The site on UPF0738 protein MJG50_12915, from Bacillaceae, posed a mixed chemical problem. Its mostly helical surface sets aliphatic and aromatic side chains among glutamates and small polar groups, so a binder has to cover greasy patches while compensating polar atoms for the water they lose. The binder here was a nanobody, numbered sequentially rather than by an antibody scheme. All structures, and all judgments of whether a change helped, hurt or preserved binding, were computed rather than measured.

Target: MQKHIEINNFQLLNDKLMLEGNCSNISTDSLKASGQMLVDSDSYAFIYKLENEQEYIYVRLTIELWTALKNVINNRLPVVLQLNGLKIELENIIEELTYLISNIEGNANYGEEMVAKVEEAFL

Starting nanobody: QLQLVESGGGLVQAGGSLRLSCTASGSAKVMGWFRQGPGKEREFVASIYIRIGVTYYVDSVKGRFTISRDNAKNTLYLQMNSLKSEDTAVYYCAAKIRGYQREFDHWGKGTRVTVSS

Predicted starting complex, target first:
Amino acid sequence: MQKHIEINNFQLLNDKLMLEGNCSNISTDSLKASGQMLVDSDSYAFIYKLENEQEYIYVRLTIELWTALKNVINNRLPVVLQLNGLKIELENIIEELTYLISNIEGNANYGEEMVAKVEEAFL
Amino acid sequence: QLQLVESGGGLVQAGGSLRLSCTASGSAKVMGWFRQGPGKEREFVASIYIRIGVTYYVDSVKGRFTISRDNAKNTLYLQMNSLKSEDTAVYYCAAKIRGYQREFDHWGKGTRVTVSS
């Protein structure tokens, strides 16, 4: 079963976006940012991949975060995930996110509603 | 076929400024500038994601060059300030029509910039 981290709180500061996630049964030992993102068009989420020595862990960035992510892009802010006292910068997020947004723009393969929501939030 | 036509190249003294233009015949998702100096390989200079507006620059031009566009004229610009002899090159306009491609696939013929000392 793929392990996921849901974001249950976030705070946009002048110098960064802080994300708070909760996870159970996930080892934080050697946990690090992969610098890679995916799209989950069925659930209207961008996925940031974390990794440890055993597996990938998917951080889900759902629609309620997209306004904050637009600000991250516009102001080139770092994004930091806080997870059980551990802080991880989500490296390369702006580059990956802009690439994924450009893939989705006008691309019916992602589904009409996903395309419309992404264009509204980011374009 | 998307056509890209550059203009604005020329001879300029070091420390001077020059603005390049690239007129596009159609829409693109990403546009940018590349350059090729004497005896060198073509290198990336700057790009802009047209709709989201995010820009990228090679480190050697940050703070000196500005990429921008005029939507009404469908024209991409490169404002080059504080020019140096190492900026001497043929400058190429480039575009990506599809977002999923990582490489630019449409190219102009280039415009020559010569920076004299």

Each step was made on the best design so far, the reference, and compared with it.

## Step 1: Y49K/Y56P

In the starting binder, Tyr49 rested against target Ser102, while Tyr56 lay on target Glu95 and hydrogen-bonded to Thr98. The predicted verdict on Y49K/Y56P was weaker binding. The variant could not be placed reliably on the target. Lost aromatic surface or a proline-strained strand could be responsible, but the changes were not separated.

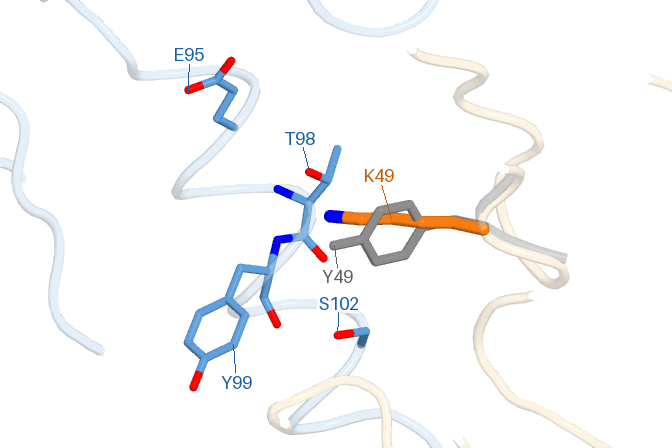
Y49K overlaid on the reference pose, with the old side chain gray, the new one orange, and target Glu95, Thr98, Tyr99 and Ser102 blue. The close-ups each come from a single predicted structure, whose polar contacts are dashed; the text goes by what most predictions agree on, which may be fewer bonds.

## Step 2: V54N/G99K

Binder Val54 sat against target Thr98, and binder Gly99 grazed target Tyr99, Ser102 and Asn103. The computed outcome of V54N/G99K was a loss of binding. No dependable model of the complex emerged, so contacts could not show which change was at fault.

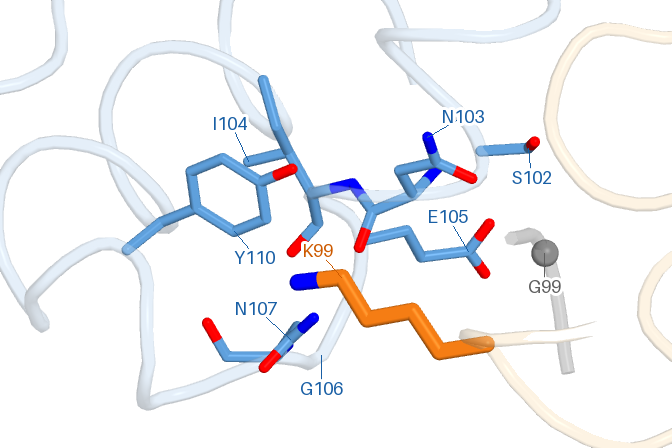
G99K overlaid on the reference pose, near target Ser102, Asn103, Glu105 and Tyr110.

## Step 3: V54L

V54L enlarged the binder's valine beside target Thr98 while keeping it hydrophobic. The change decreased predicted affinity. The binding geometry was again uncertain, though the result suggested that size or branching mattered here as well as hydrophobicity.

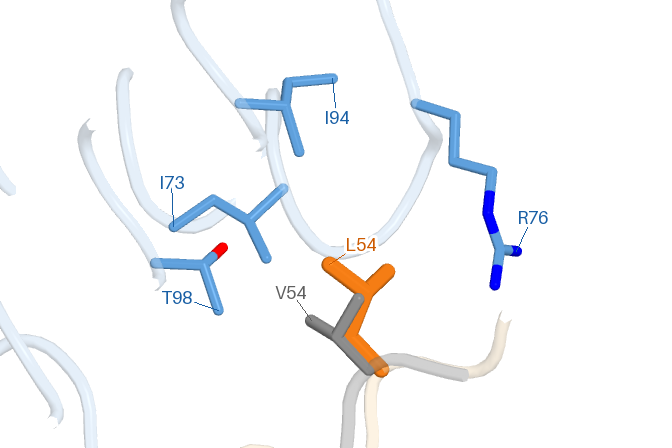
V54L with target Ile73, Arg76, Ile94 and Thr98.

## Step 4: Y100Q

Binder Tyr100 used its backbone to hydrogen-bond with target Tyr99 and Asn103. With Y100Q, modelled binding improved greatly, and the variant became the reference. Gln100 kept the backbone bond to target Tyr99, lay against Asn103 and Tyr110, and hydrogen-bonded to Tyr110. Binder Tyr49 also gained contact with target Thr98. A slender amide probably suited this polar corner better than a bulky ring.

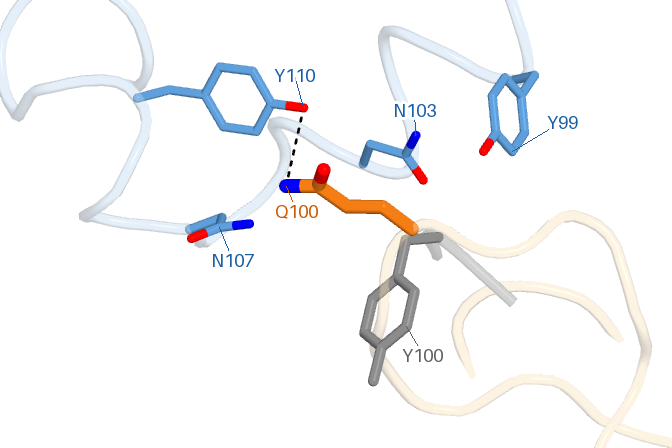
Y100Q with target Tyr99, Asn103, Asn107 and Tyr110.

## Step 5: V54T

V54T exchanged a methyl for a hydroxyl where the binder met target Thr98. The outcome was a predicted loss of binding. Thr54 kept the packing and hydrogen-bonded to Thr98, but binder Tyr56 lost its own bond to that residue, and binder Tyr49 lost contact with target Tyr99. The new hydroxyl may have paid for shedding water without a net gain in bonding.

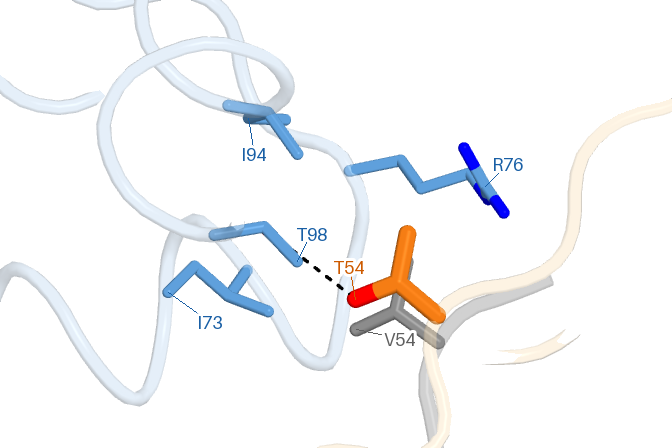
V54T with target Ile73, Arg76, Ile94 and Thr98.

## Step 6: Y56W/G99M

Binder Tyr56 touched target Glu95 and hydrogen-bonded to Thr98 and the Ile94 backbone, while binder Gly99 only brushed target Asn103. Y56W/G99M left predicted affinity about the same, and the reference stood. Trp56 lay on target Ile94 and Glu95 without the hydrogen bonds. Met99 spread over target Tyr99, Ser102 and Asn103, its backbone bonding to Tyr99. Gains at one position may have offset losses at the other.

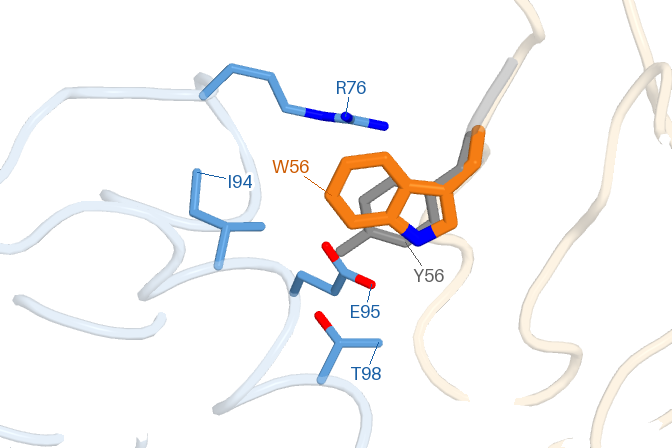
Y56W with target Arg76, Ile94, Glu95 and Thr98.

## Step 7: Q101V

Binder Gln101 made only glancing contact with target Tyr99. The computed verdict on Q101V was worse binding. Valine touched Tyr99 just as lightly, so the contacts offered no explanation. Its branching may have altered the loop's preferred shape.

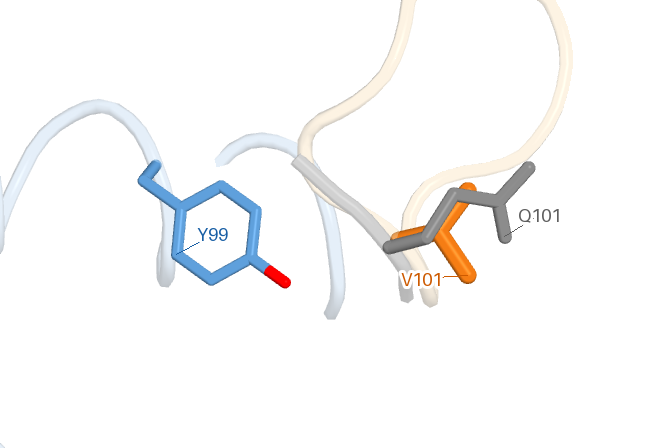
Q101V beside target Tyr99.

## Step 8: R51M

Binder Arg51 lay against target Glu105 and Leu123 and formed salt bridges with Glu105 and Glu119. R51M brought a large predicted loss of binding. No trustworthy pose was found. Methionine retains a long chain but no charge, which suggested that pairing with these glutamates helped anchor the binder.

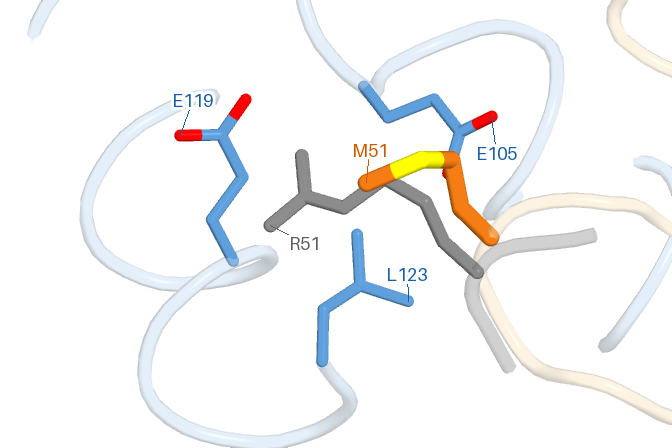
R51M with target Glu105, Glu119 and Leu123.

## Step 9: K96R

Binder Lys96 scarcely reached target Tyr99. K96R increased predicted affinity and joined Y100Q in the reference. Arg96 packed against target Tyr99 and hydrogen-bonded to Ser102. The backbones of binder Gln100 and Gln101 gained bonds to target Asn103 and Tyr99, respectively, although binder Arg51 lost its salt bridge to target Glu105. Arginine's longer reach and flat guanidinium group probably helped seat the loop on the helix.

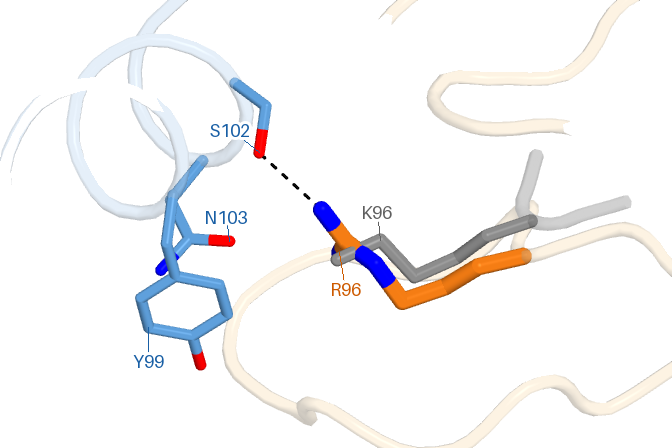
K96R with target Tyr99, Ser102 and Asn103.

## Step 10: R51W

Binder Arg51 now paired with target Glu119 while still touching Glu105 and Leu123. With R51W, modelled binding worsened sharply. Tryptophan made broad contact with target Ile101, Glu105, Val118, Glu119 and Leu123, but the salt bridge was gone. As with methionine, nonpolar surface apparently could not replace a positive charge beside these carboxylates.

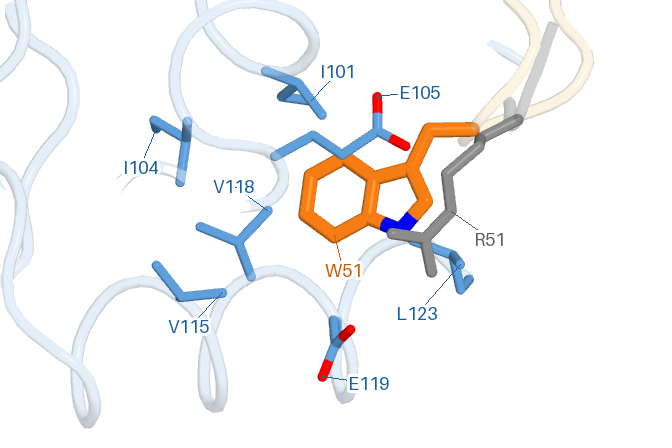
R51W with target Ile101, Glu105, Val118, Glu119 and Leu123.

## Step 11: R96Q

R96Q replaced the binder arginine that touched target Tyr99 and bonded to Ser102. The computed outcome was a large loss of binding. Gln96 found no lasting partner on the target, and the backbone bonds that binder Gln100 and Gln101 had gained with arginine disappeared. This supported the idea that Arg96 helped organize the loop.

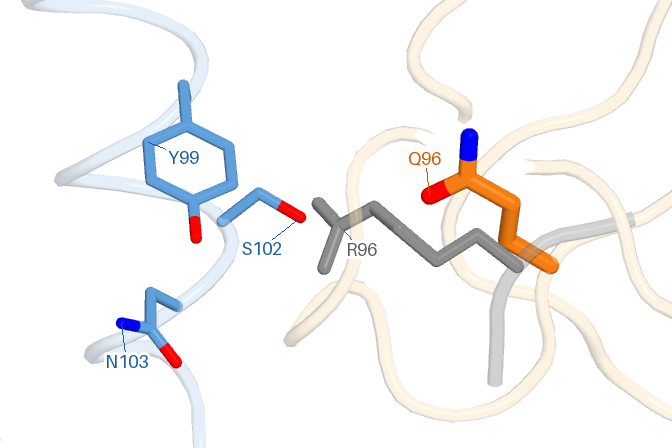
R96Q with target Tyr99, Ser102 and Asn103.

## Step 12: K29T

Binder Lys29 hydrogen-bonded to the backbone of target Ser102 and Glu105. K29T lowered predicted affinity. Threonine only skimmed those residues, and binder Gln101 lost its backbone bond to target Tyr99. Threonine was probably too short to reach the carbonyls exposed where the target helix ends, a natural site for a positive group.

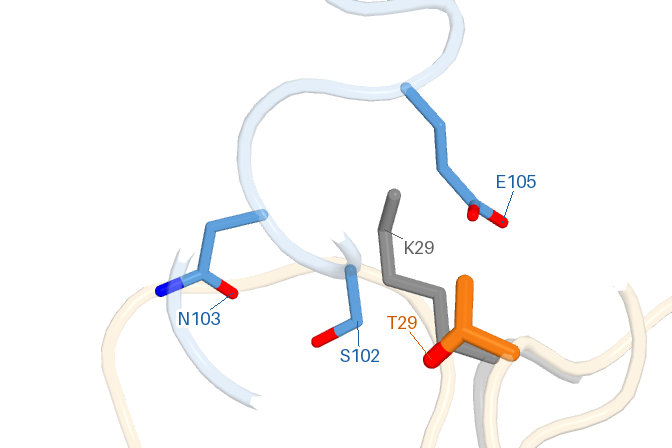
K29T with target Ser102, Asn103 and Glu105.

## Step 13: K29R

K29R kept the charge of the binder lysine bonded to the target backbone at Ser102 and Glu105. The predicted verdict was much weaker binding. Yet Arg29 retained those bonds and added packing and a salt bridge with Glu105, so the contacts did not explain the loss. The site may accommodate a compact ammonium group more readily than a broad guanidinium.

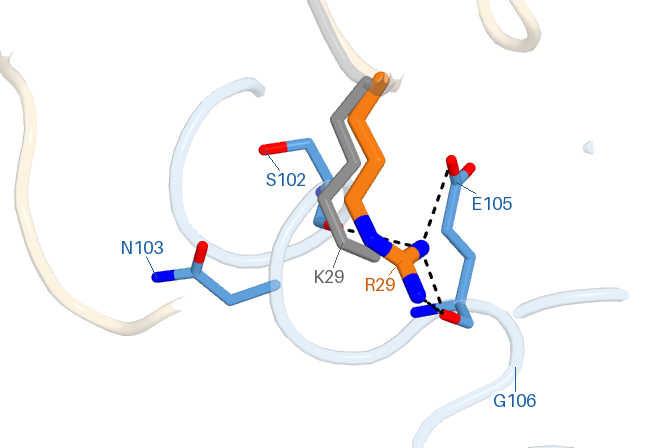
K29R with target Ser102, Asn103, Glu105 and Gly106.

## Step 14: Y56R/G99T

Binder Tyr56 still lay on target Glu95 and bonded to Thr98 and the Ile94 backbone, while binder Gly99 hardly met target Asn103. The outcome of Y56R/G99T was a large gain in predicted binding, and both changes entered the reference. Arg56 only grazed target Glu95, Thr99 packed against target Asn103, and binder Lys29 gained a salt bridge to target Glu105. These modest contacts explained the gain only in part. Arginine may have complemented the acidic surface at a distance, and threonine may have stiffened the loop, but neither was tested alone.

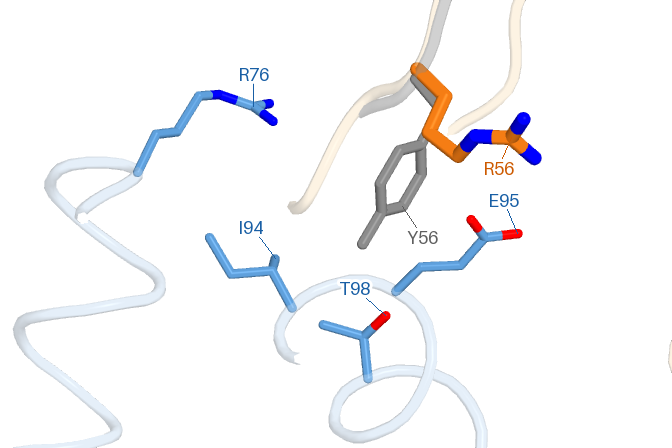
Y56R with target Arg76, Ile94, Glu95 and Thr98.

## Step 15: K29N/I52T

Binder Lys29 held the target backbone at Ser102 and Glu105 along with its new salt bridge, and binder Ile52 nestled among target Ile73, Thr98 and Leu123. K29N/I52T greatly decreased predicted affinity. The variant had no reliable placement. Losing the charge, putting a hydroxyl on a hydrophobic patch, or both could account for this.

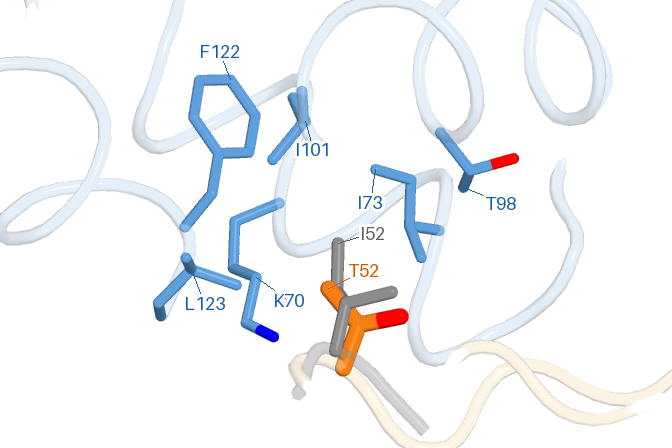
I52T overlaid on the reference pose, near target Ile73, Thr98, Ile101, Phe122 and Leu123.

## Step 16: R96N

In this reference, binder Arg96 hydrogen-bonded to target Ser102. With R96N, computed binding was far worse. Asparagine made no persistent target contact, and closer packing of binder Arg56 against target Glu95 did not compensate. Like glutamine, it probably lacked the reach and charge that this position favored.

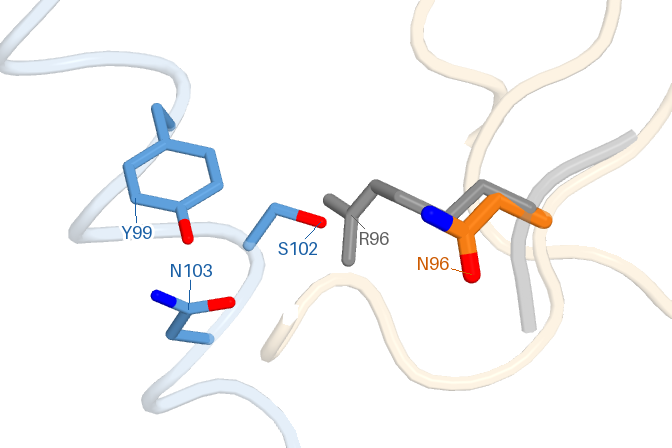
R96N with target Tyr99, Ser102 and Asn103.

## Step 17: Q101Y/R102H

Binder Gln101 bonded through its backbone to target Tyr99, while binder Arg102 lay against that tyrosine and formed a salt bridge with target Glu96. Q101Y/R102H produced a large predicted loss of binding. The complex could not be modelled with confidence. Histidine, shorter and mostly neutral, would be unlikely to keep the salt bridge, but position 101 had also been sensitive on its own.

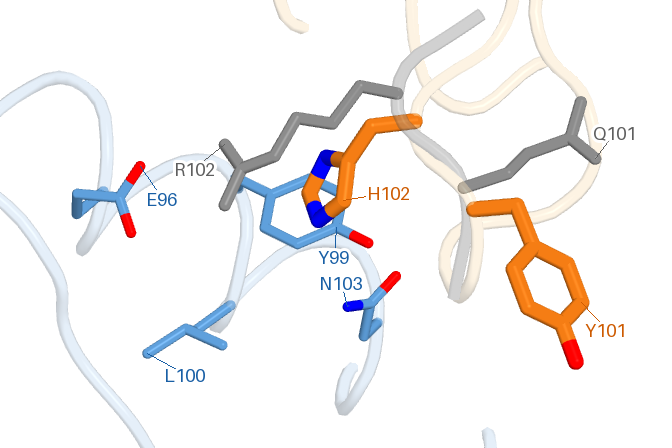
Q101Y/R102H overlaid on the reference pose, near target Glu96, Tyr99, Leu100 and Asn103.

## Step 18: R56Y/R102S

R56Y/R102S restored the binder's tyrosine where Arg56 brushed target Glu95, and removed the arginine that engaged target Glu96 and Tyr99. The pair sharply reduced predicted affinity. No convincing pose remained. Withdrawing two positive charges from an acidic stretch of helix was a plausible cause, though their shares were unknown.

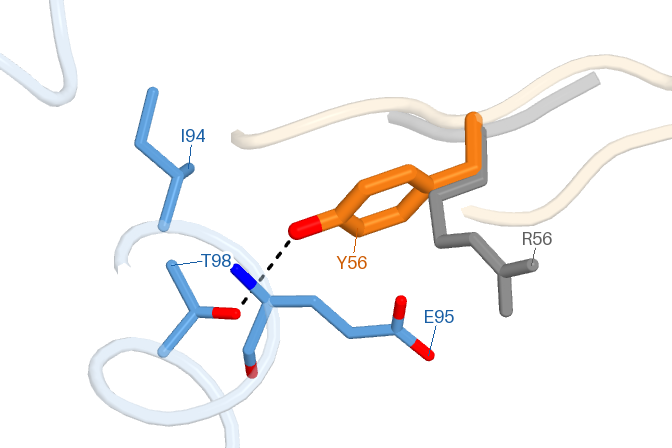
R56Y with target Ile94, Glu95 and Thr98.

## Step 19: Y49V/R102Y

Binder Tyr49 covered target Thr98, Tyr99 and Ser102, and binder Arg102 engaged target Glu96 and Tyr99. The computed verdict on Y49V/R102Y was far weaker binding. The variant's position on the target was unresolved. Valine probably covered less of the helix, and tyrosine could not supply a salt bridge, so either change may have contributed.

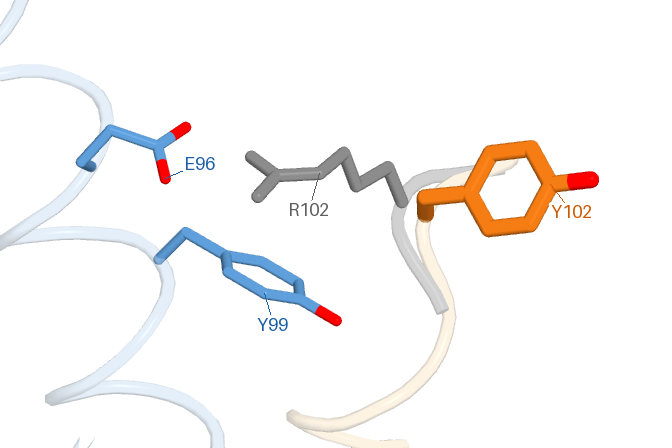
R102Y overlaid on the reference pose, near target Glu96 and Tyr99.

## The resulting design

The best design was the one from step 14, carrying Y56R/K96R/G99T/Y100Q. It was predicted to bind far better than the starting nanobody, with a confidently modelled interface.

Final nanobody: QLQLVESGGGLVQAGGSLRLSCTASGSAKVMGWFRQGPGKEREFVASIYIRIGVTRYVDSVKGRFTISRDNAKNTLYLQMNSLKSEDTAVYYCAARIRTQQREFDHWGKGTRVTVSS

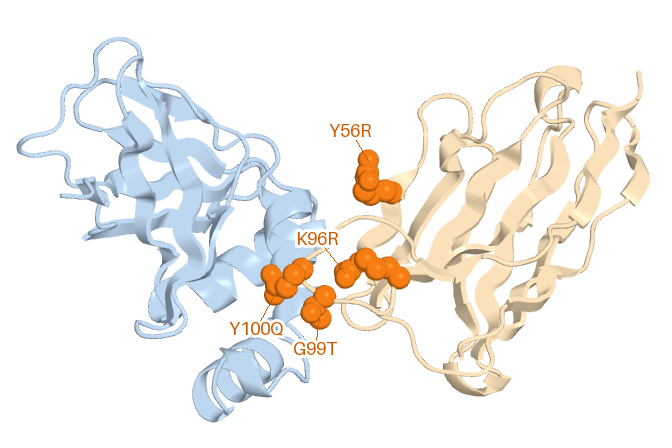
The whole final complex, with the target pale blue, the binder pale orange and the side chains changed by Y56R/K96R/G99T/Y100Q as orange spheres.

## What this target wants

The predictions favored well-placed positive charges around a small hydrophobic contact. The clearest preferences in the binder were lysine at 29, against the target backbone at Ser102 and Glu105, arginine at 51, near target Glu119 and Glu105, and arginine at 96, reaching target Ser102. Lysine and arginine were not interchangeable at 29 or 96. Binder Arg102, paired with target Glu96, also appeared worth keeping, although it was never changed alone.

Packing came from binder Ile52 on target Ile73 and Leu123, binder Tyr49 across the helix, and binder Val54 on target Thr98. Of these, only the valine was probed alone, and it was preferred to both leucine and threonine. Binder Thr55, bonded to target Arg76, went untested. At the polar edge, the predictions favored glutamine at 100 against target Asn103 and Tyr110, and they favored binder Arg56 and Thr99 as a pair.

They argued against neutral residues at binder positions 51 and 96, a shorter or bulkier residue at 29, a larger or more polar one at 54, and valine at 101. Above all, they disfavored trading a positive charge beside the target's glutamates for extra nonpolar contact.